Engineer: The target is a plasmid pRiA4b Orf3-like domain-containing protein from Gammaproteobacteria, possibly just one domain of it, and the binder is a nanobody.

Target: MYTLFIQLEPLQIEPPVWRRIRVNSDCTLRKLHHFIQAAFGWHSCHLHEFQVGLNRYTPLDPEFADLQDDAQDDRRIKLTKAFKHVDRVRYTYDFGDSWQHVIALEAQEPSNVSGTWCEVLDGAGACPPEDVGGVPGYQDFLQVISQQGSEEAKEALAWAGGHFDPRLFDCRAANAAVQRICNNLWG

Starting nanobody: QVQLQESGGGLVQPGGSLRLSCAASGSISSFKRVGWYRQDPGKGRELVALINRAGSALYAGSVKGRFTISRDNAKNTVYLEMSSLKPEDTAVYYCNAKTPGFSRGSGDFWGQGTQVTVSS

This is the structural model for those sequences.
Amino acid sequence: MYTLFIQLEPLQIEPPVWRRIRVNSDCTLRKLHHFIQAAFGWHSCHLHEFQVGLNRYTPLDPEFADLQDDAQDDRRIKLTKAFKHVDRVRYTYDFGDSWQHVIALEAQEPSNVSGTWCEVLDGAGACPPEDVGGVPGYQDFLQVISQQGSEEAKEALAWAGGHFDPRLFDCRAANAAVQRICNNLWG
Amino acid sequence: QVQLQESGGGLVQPGGSLRLSCAASGSISSFKRVGWYRQDPGKGRELVALINRAGSALYAGSVKGRFTISRDNAKNTVYLEMSSLKPEDTAVYYCNAKTPGFSRGSGDFWGQGTQVTVSS
């Protein structure tokens, strides 16, 4: 079992957005992608990439094959191999929004459990909304919704699902989302 | 509404160079990403190059090392510098832009295209 601390960058995002998960080290980077998406609150509707030292790992999508000619398949590497010589891995979600994360290996524990398993132990900060426009777009979005009573704020909140609190993190909801990933065949 | 207008296409010999321009009717500094696609007659559009808000670029393997995408926020213009052109680069080239989802008039916008023909 690995304990991973996953920090959304840059740290000047207020409040900071991070998740701590415990995961079976025998899972693939593809499966870790789905756990991160569920733990944060995104919908896995964009390309992603892991950077492990000098190596890049990504889904090999036939539509984008020419963009991925120097990358390896993220289904072909497990966490044990990814963290063999490093204690930090980078993860980027959405080329346009460029959500960059540092994944730090905090602990390794013996386990007799095989197969897919993950739980969310702790976290902070709400996930920036899908397609909000990266860090600059998120900062603009937060500025807009803070203008109570304006039509622009009402439209932005409606787009985000009717309400948005940047400080809200619900660990039970995040863990429920992660458990649904444990029970599927993704990755 | 964002409007995109491509220019700079034309007829060029193999090994030649062209510069495509995509002029936007609004500020491109807020665009989530901008890119170039191309389409041969009877085929679907294929991605050529993308550039994001931070200035990072991705290229199709078939054009990597020969094409360069760039943006000029002050001129609200995106460029595609094409060099070492080959007959297989012959296509209609389309500019594409994507805005943040919460912005008024947000969406995925396309130009009308500019023809590039590489022929001896």

What is the site like?

Analyst: It includes acidic target loops around F95 and D131, helices bearing F141 and W159, and a patch at D66 and L67. Numbering is sequential along each chain, with no antibody scheme. Every structure here, and every gain, loss or tie, is a computational estimate rather than a measurement.

Engineer: What happens with L to I at position 50 in CDR2, plus F to S at 102 and R to Y at 104 in CDR3?

Analyst: This variant is predicted to be very harmful. Originally, binder L50 rests on target F95, F102 nestles among target V132, F141 and W159, and R104 pairs with target E155. No reliable pose emerges afterward. Losing the buried ring is a plausible cause, though no mutation is isolated.

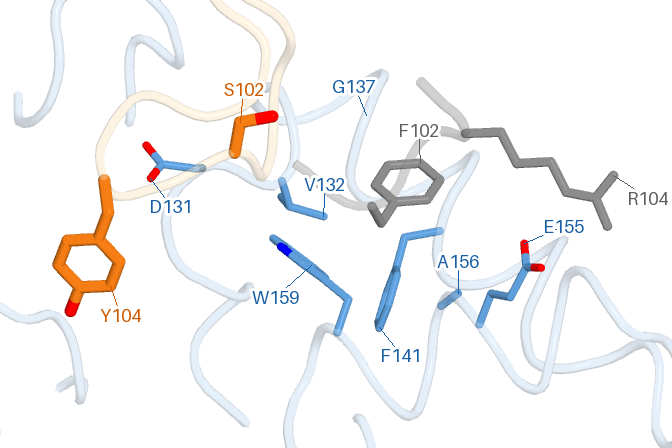
F102S and R104Y on the earlier pose near target F141, E155 and W159, with old side chains gray, new ones orange and target residues blue. These views use one predicted model apiece and draw its polar contacts as dashes; the text follows the consensus of the predictions, so the two can differ.

Engineer: And A to Y at position 54, in CDR2?

Analyst: That is predicted to boost binding. Alanine makes no lasting contact, whereas tyrosine lies against target S98 and P136 and hydrogen-bonds to the backbone of target V135, apparently filling unused space. This becomes the incumbent, the design to beat.

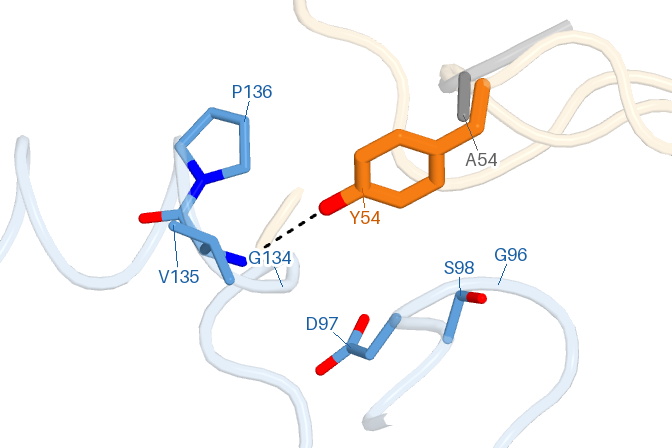
A54Y beside target S98, V135 and P136.

Engineer: How about K to R at 32 in CDR1, A to T at 57 in CDR2, and F to W at 102?

Analyst: Together they are predicted to be helpful, and all carry forward. Binder R32 keeps lysine's salt bridges to target D94, D97 and D131, while T57, like alanine, only grazes target F95. The larger W102 reaches target V144 and hydrogen-bonds to the target's V132 backbone. The credit belongs to the set.

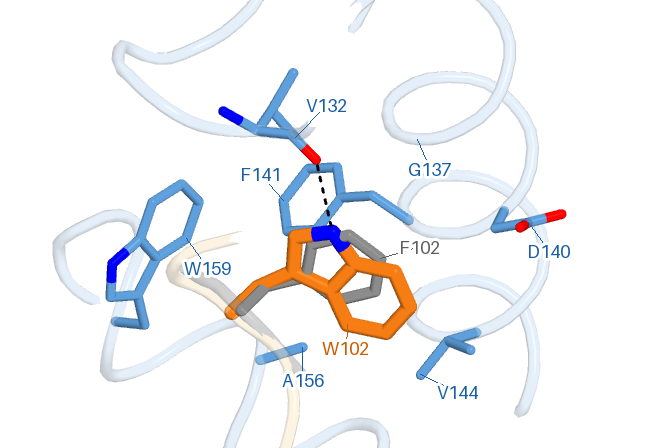
F102W among target V132, F141, V144 and W159.

Engineer: Suppose we take S to D at 56 and L to M at 58 in CDR2, with W to S at 102?

Analyst: Predicted binding diminishes sharply, and the placement becomes uncertain. In the incumbent, binder S56 skims target F95, L58 lies against target L67 and F95, and W102 fills the hydrophobic pocket. Serine probably leaves that pocket empty, but the other mutations may contribute.

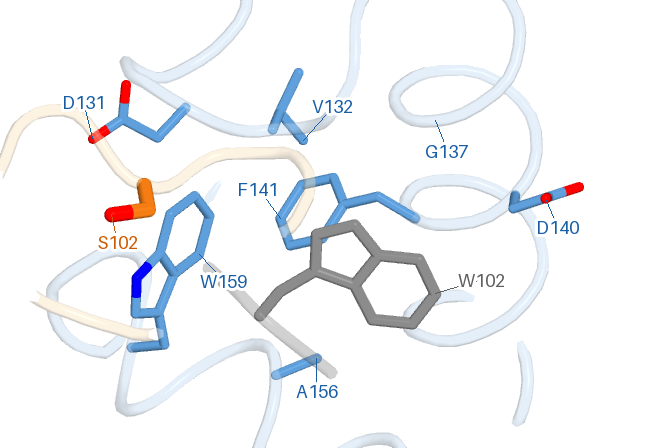
W102S on the earlier pose, near target V132, F141 and W159.

Engineer: What about S to E at 56 alone?

Analyst: It is predicted to be harmless, with no real gain. Glutamate trades a faint touch on target F95 for a hydrogen bond to target S98, perhaps worth little when water competes for it. The incumbent keeps serine.

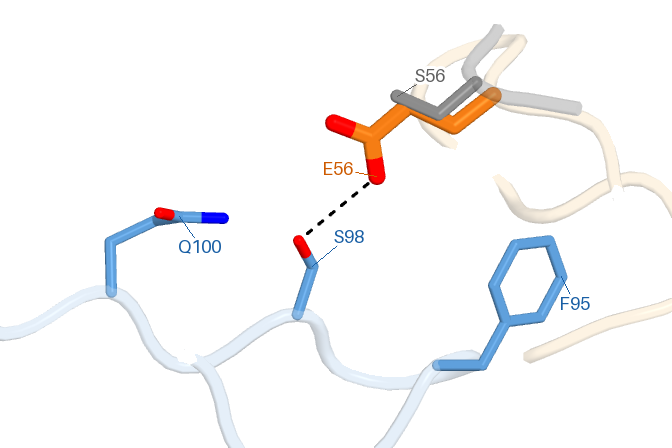
S56E near target F95, S98 and Q100.

Engineer: And R to T at 53, in CDR2?

Analyst: The mutation is predicted to diminish binding. Arginine hydrogen-bonds to the backbone of target G133 and leans on target P136. Threonine, apparently too short, loses the bond and only brushes the proline.

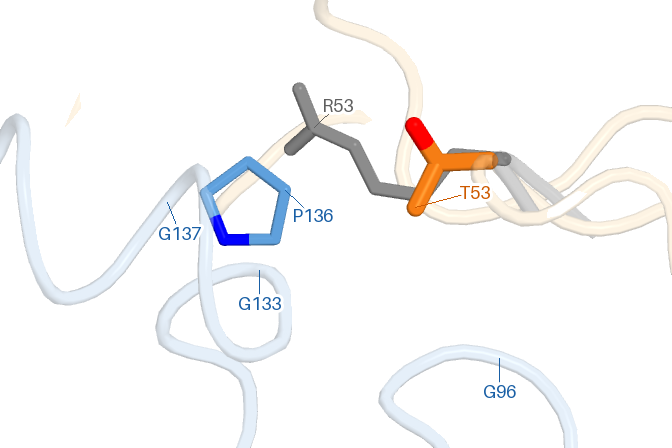
R53T near target G133 and P136.

Engineer: How do S to L at 56, L to H at 58 and W to Y at 102 fare?

Analyst: They are predicted to be strongly harmful. Binder L56 makes only glancing contacts, and H58 still meets target L67 and F95. Y102 stays in the pocket but loses target V144 and the backbone bond. Binder Y54 also loses a backbone bond to target D97, and P100 leaves target G133. Polar groups may suit these greasy surfaces poorly, but the contacts hardly explain so large a drop.

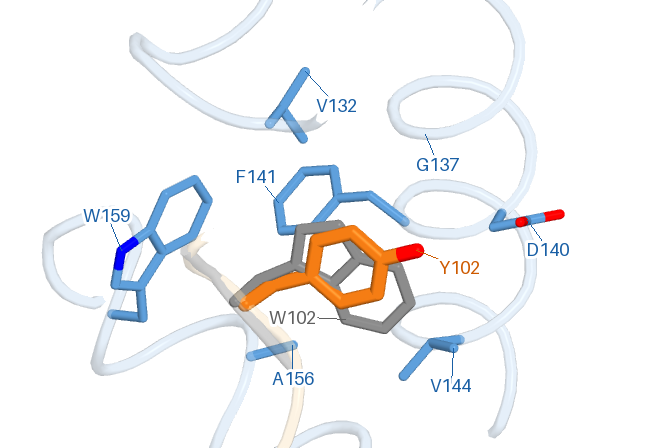
W102Y among target V132, F141, V144 and W159.

Engineer: What of L to W at 58, W to I at 102 and R to H at 104?

Analyst: This combination is predicted to diminish binding greatly, and it yields no trustworthy pose. Tryptophan might crowd target L67 and F95 where leucine fits, isoleucine lacks a broad ring for the pocket, and histidine is unlikely to keep the salt bridge to target E155. Their shares are unknown.

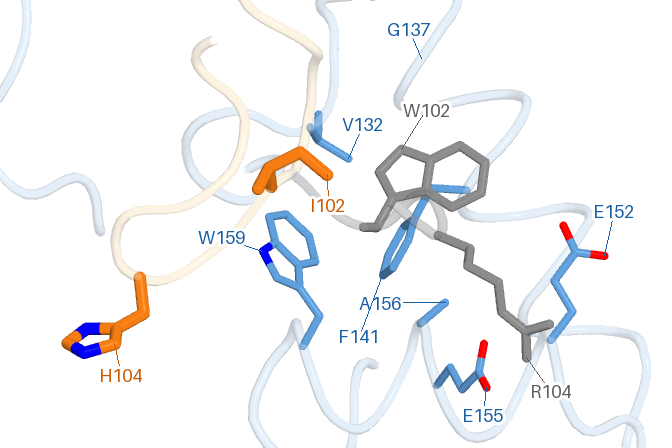
W102I and R104H on the earlier pose, near target F141, E155 and W159.

Engineer: Consider R to E at 33 and V to M at 34 in CDR1, with S to T at 103 in CDR3.

Analyst: The trio is predicted to boost binding and becomes the incumbent. Binder R33 scarcely reaches target G96, whereas E33 settles against target F95. Positions 34 and 103 make no persistent target contact before or after. The new packing may help, but indirect effects on loop shape could too.

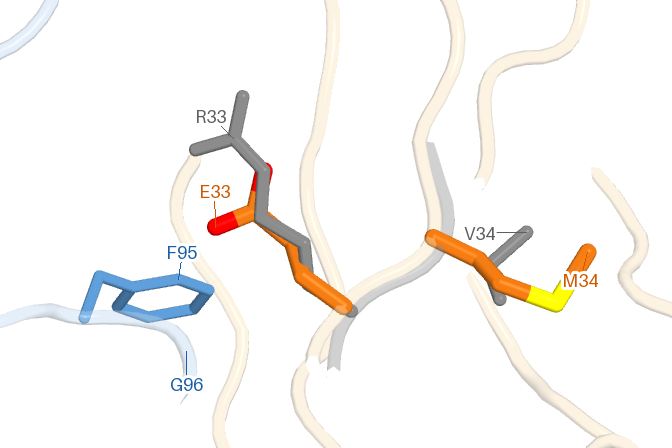
R33E and V34M near target F95 and G96.

Engineer: And E to L at 33, with N to Y at 52 and S to M at 56 in CDR2?

Analyst: That variant is predicted to be harmful. Binder L33 loses target F95, and Y52 keeps its packing but lacks asparagine's hydrogen bond to the F95 backbone. M56 gains target L67 and F95, yet binder L47, L50 and R53 lose their packing on target L67, F95 and P136, respectively. The added bulk may displace neighbours.

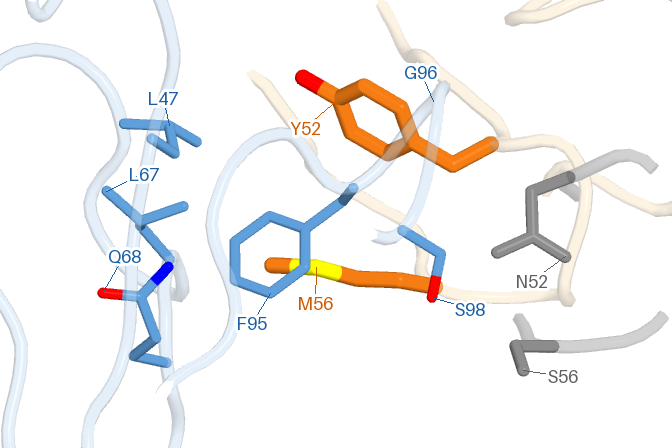
N52Y and S56M near target L67, F95 and G96.

Engineer: Within CDR3, what about T to S at 99, G to R at 101 and R to L at 104?

Analyst: They are predicted to diminish binding severely. Binder R101 retains glycine's backbone bonds to target D131 and W159 and adds packing and a D131 salt bridge. S99 loses a slight touch on D131, and L104 meets target E155 without pairing charges. These contacts leave the drop unexplained, though the loop may need glycine's flexibility.

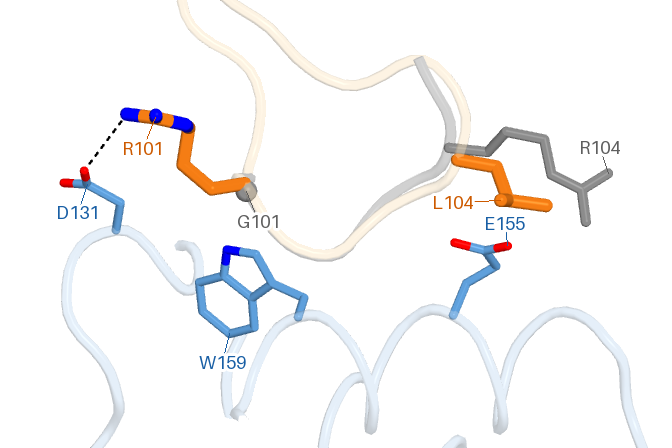
G101R and R104L near target D131, E155 and W159.

Engineer: And R to F at 104 by itself?

Analyst: Here the change is predicted to be harmless, though not adopted. The salt bridge and packing with target E155 vanish, as does binder E33's contact with target F95. Neither interaction seems essential, which also weakens the packing explanation for the earlier gain involving E33.

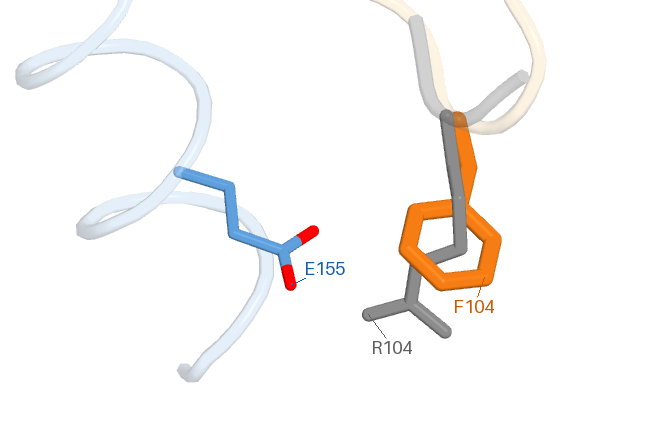
R104F beside target E155.

Engineer: What does N to M at 52 do?

Analyst: On its own, it is predicted to be highly harmful, leaving no dependable pose. Asparagine fits against target F95 and G96 and hydrogen-bonds to the F95 backbone, which methionine's side chain cannot do. That bond likely matters, although the variant with tyrosine here kept a pose without it.

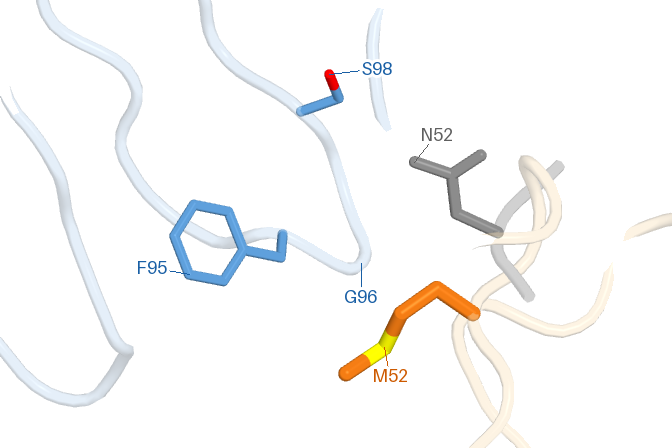
N52M near target F95, G96 and S98.

Engineer: What if we go from W back to F at 102?

Analyst: Predicted binding is essentially unchanged, so tryptophan stays. Phenylalanine gives up target V144 and the V132 backbone bond but still fills the pocket, and binder S56 gains packing on target F95. A nonpolar ring seems sufficient, so tryptophan may not explain the earlier gain.

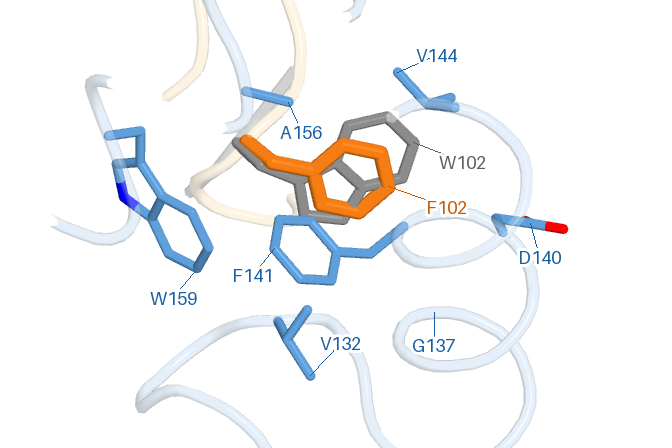
W102F among target V132, F141, V144 and W159.

Engineer: Take R to S at 32, Y to L at 59 in CDR2, and T to L at 99.

Analyst: The set is predicted to be very harmful. Binder S32 forfeits the salt bridges to target D94, D97 and D131, while positions 59 and 99 lose only marginal contacts. Binder L47, Y54 and G61 lose interactions too. Leaving the aspartate cluster without a positive partner is the likeliest cause, though it is not tested alone.

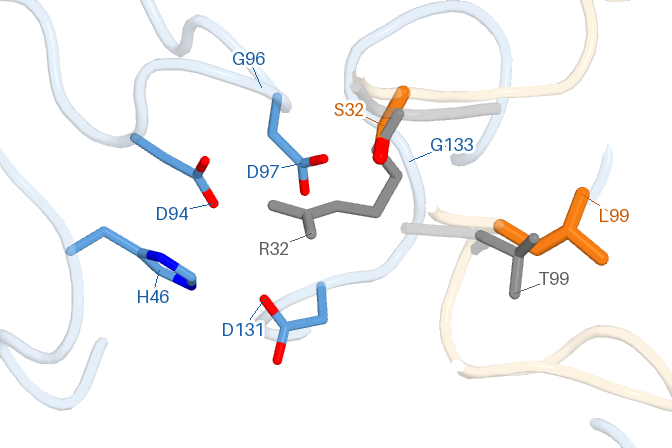
R32S and T99L near target D94, D97 and D131.

Engineer: And R to Y at 53, Y to S at 54 and T to D at 99?

Analyst: These are predicted to diminish binding. Binder Y53 packs widely and bonds to the target's D97 backbone, replacing arginine's bond to target G133. S54 surrenders tyrosine's packing and its backbone bonds to target D97 and V135, and D99 loses a faint touch on target D131. Moving the ring over by one position apparently fails to compensate.

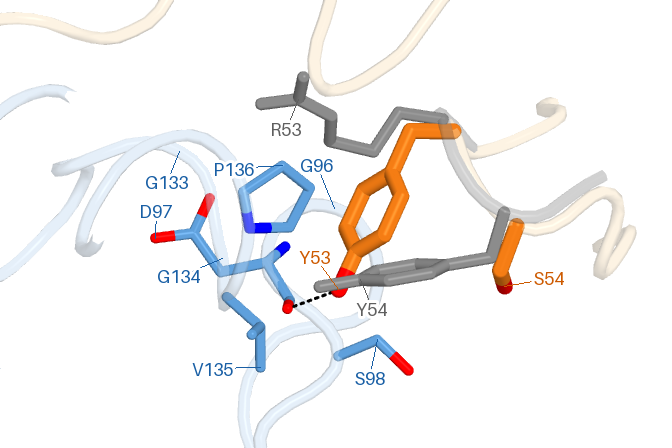
R53Y and Y54S near target D97, G133, V135 and P136.

Engineer: Which design comes out best overall?

Analyst: The incumbent, with R32, E33, M34, Y54, T57, W102 and T103. It is predicted to bind far better than the start, with a confidently modelled interface.

Final nanobody: QVQLQESGGGLVQPGGSLRLSCAASGSISSFREMGWYRQDPGKGRELVALINRYGSTLYAGSVKGRFTISRDNAKNTVYLEMSSLKPEDTAVYYCNAKTPGWTRGSGDFWGQGTQVTVSS

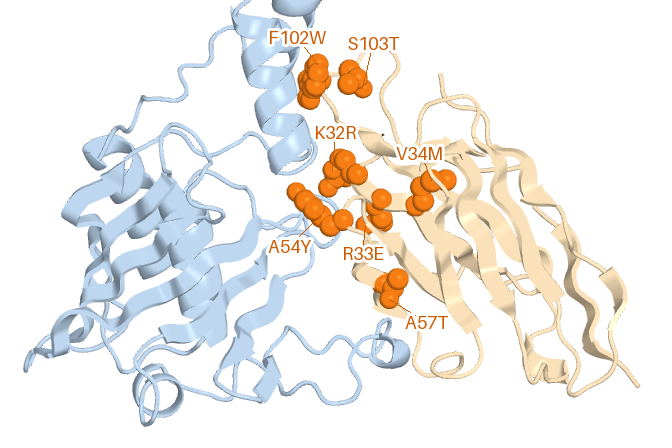
The final complex, with the target pale blue, the binder pale orange and side chains that differ from the start as orange spheres.

Engineer: So what does this target want from a binder?

Analyst: The predictions favor a positive side chain at binder position 32 for the target's aspartate cluster, and tryptophan or phenylalanine at 102 for the pocket around target F141 and W159. In the binder's CDR2, they favor asparagine at 52 for the target's F95 backbone, with arginine at 53 and tyrosine at 54 around target P136. Binder leucines 47, 50 and 58 cover target L67 and F95, and G101 makes backbone bonds, though none is tested alone. Binder positions 56 and 104 tolerate some change.

The predictions argue against methionine at binder position 52 or threonine at 53 and, on evidence from combined mutations, against shrinking 32, 54 or 102 or replacing G101. Extra contacts alone do not ensure better predicted binding.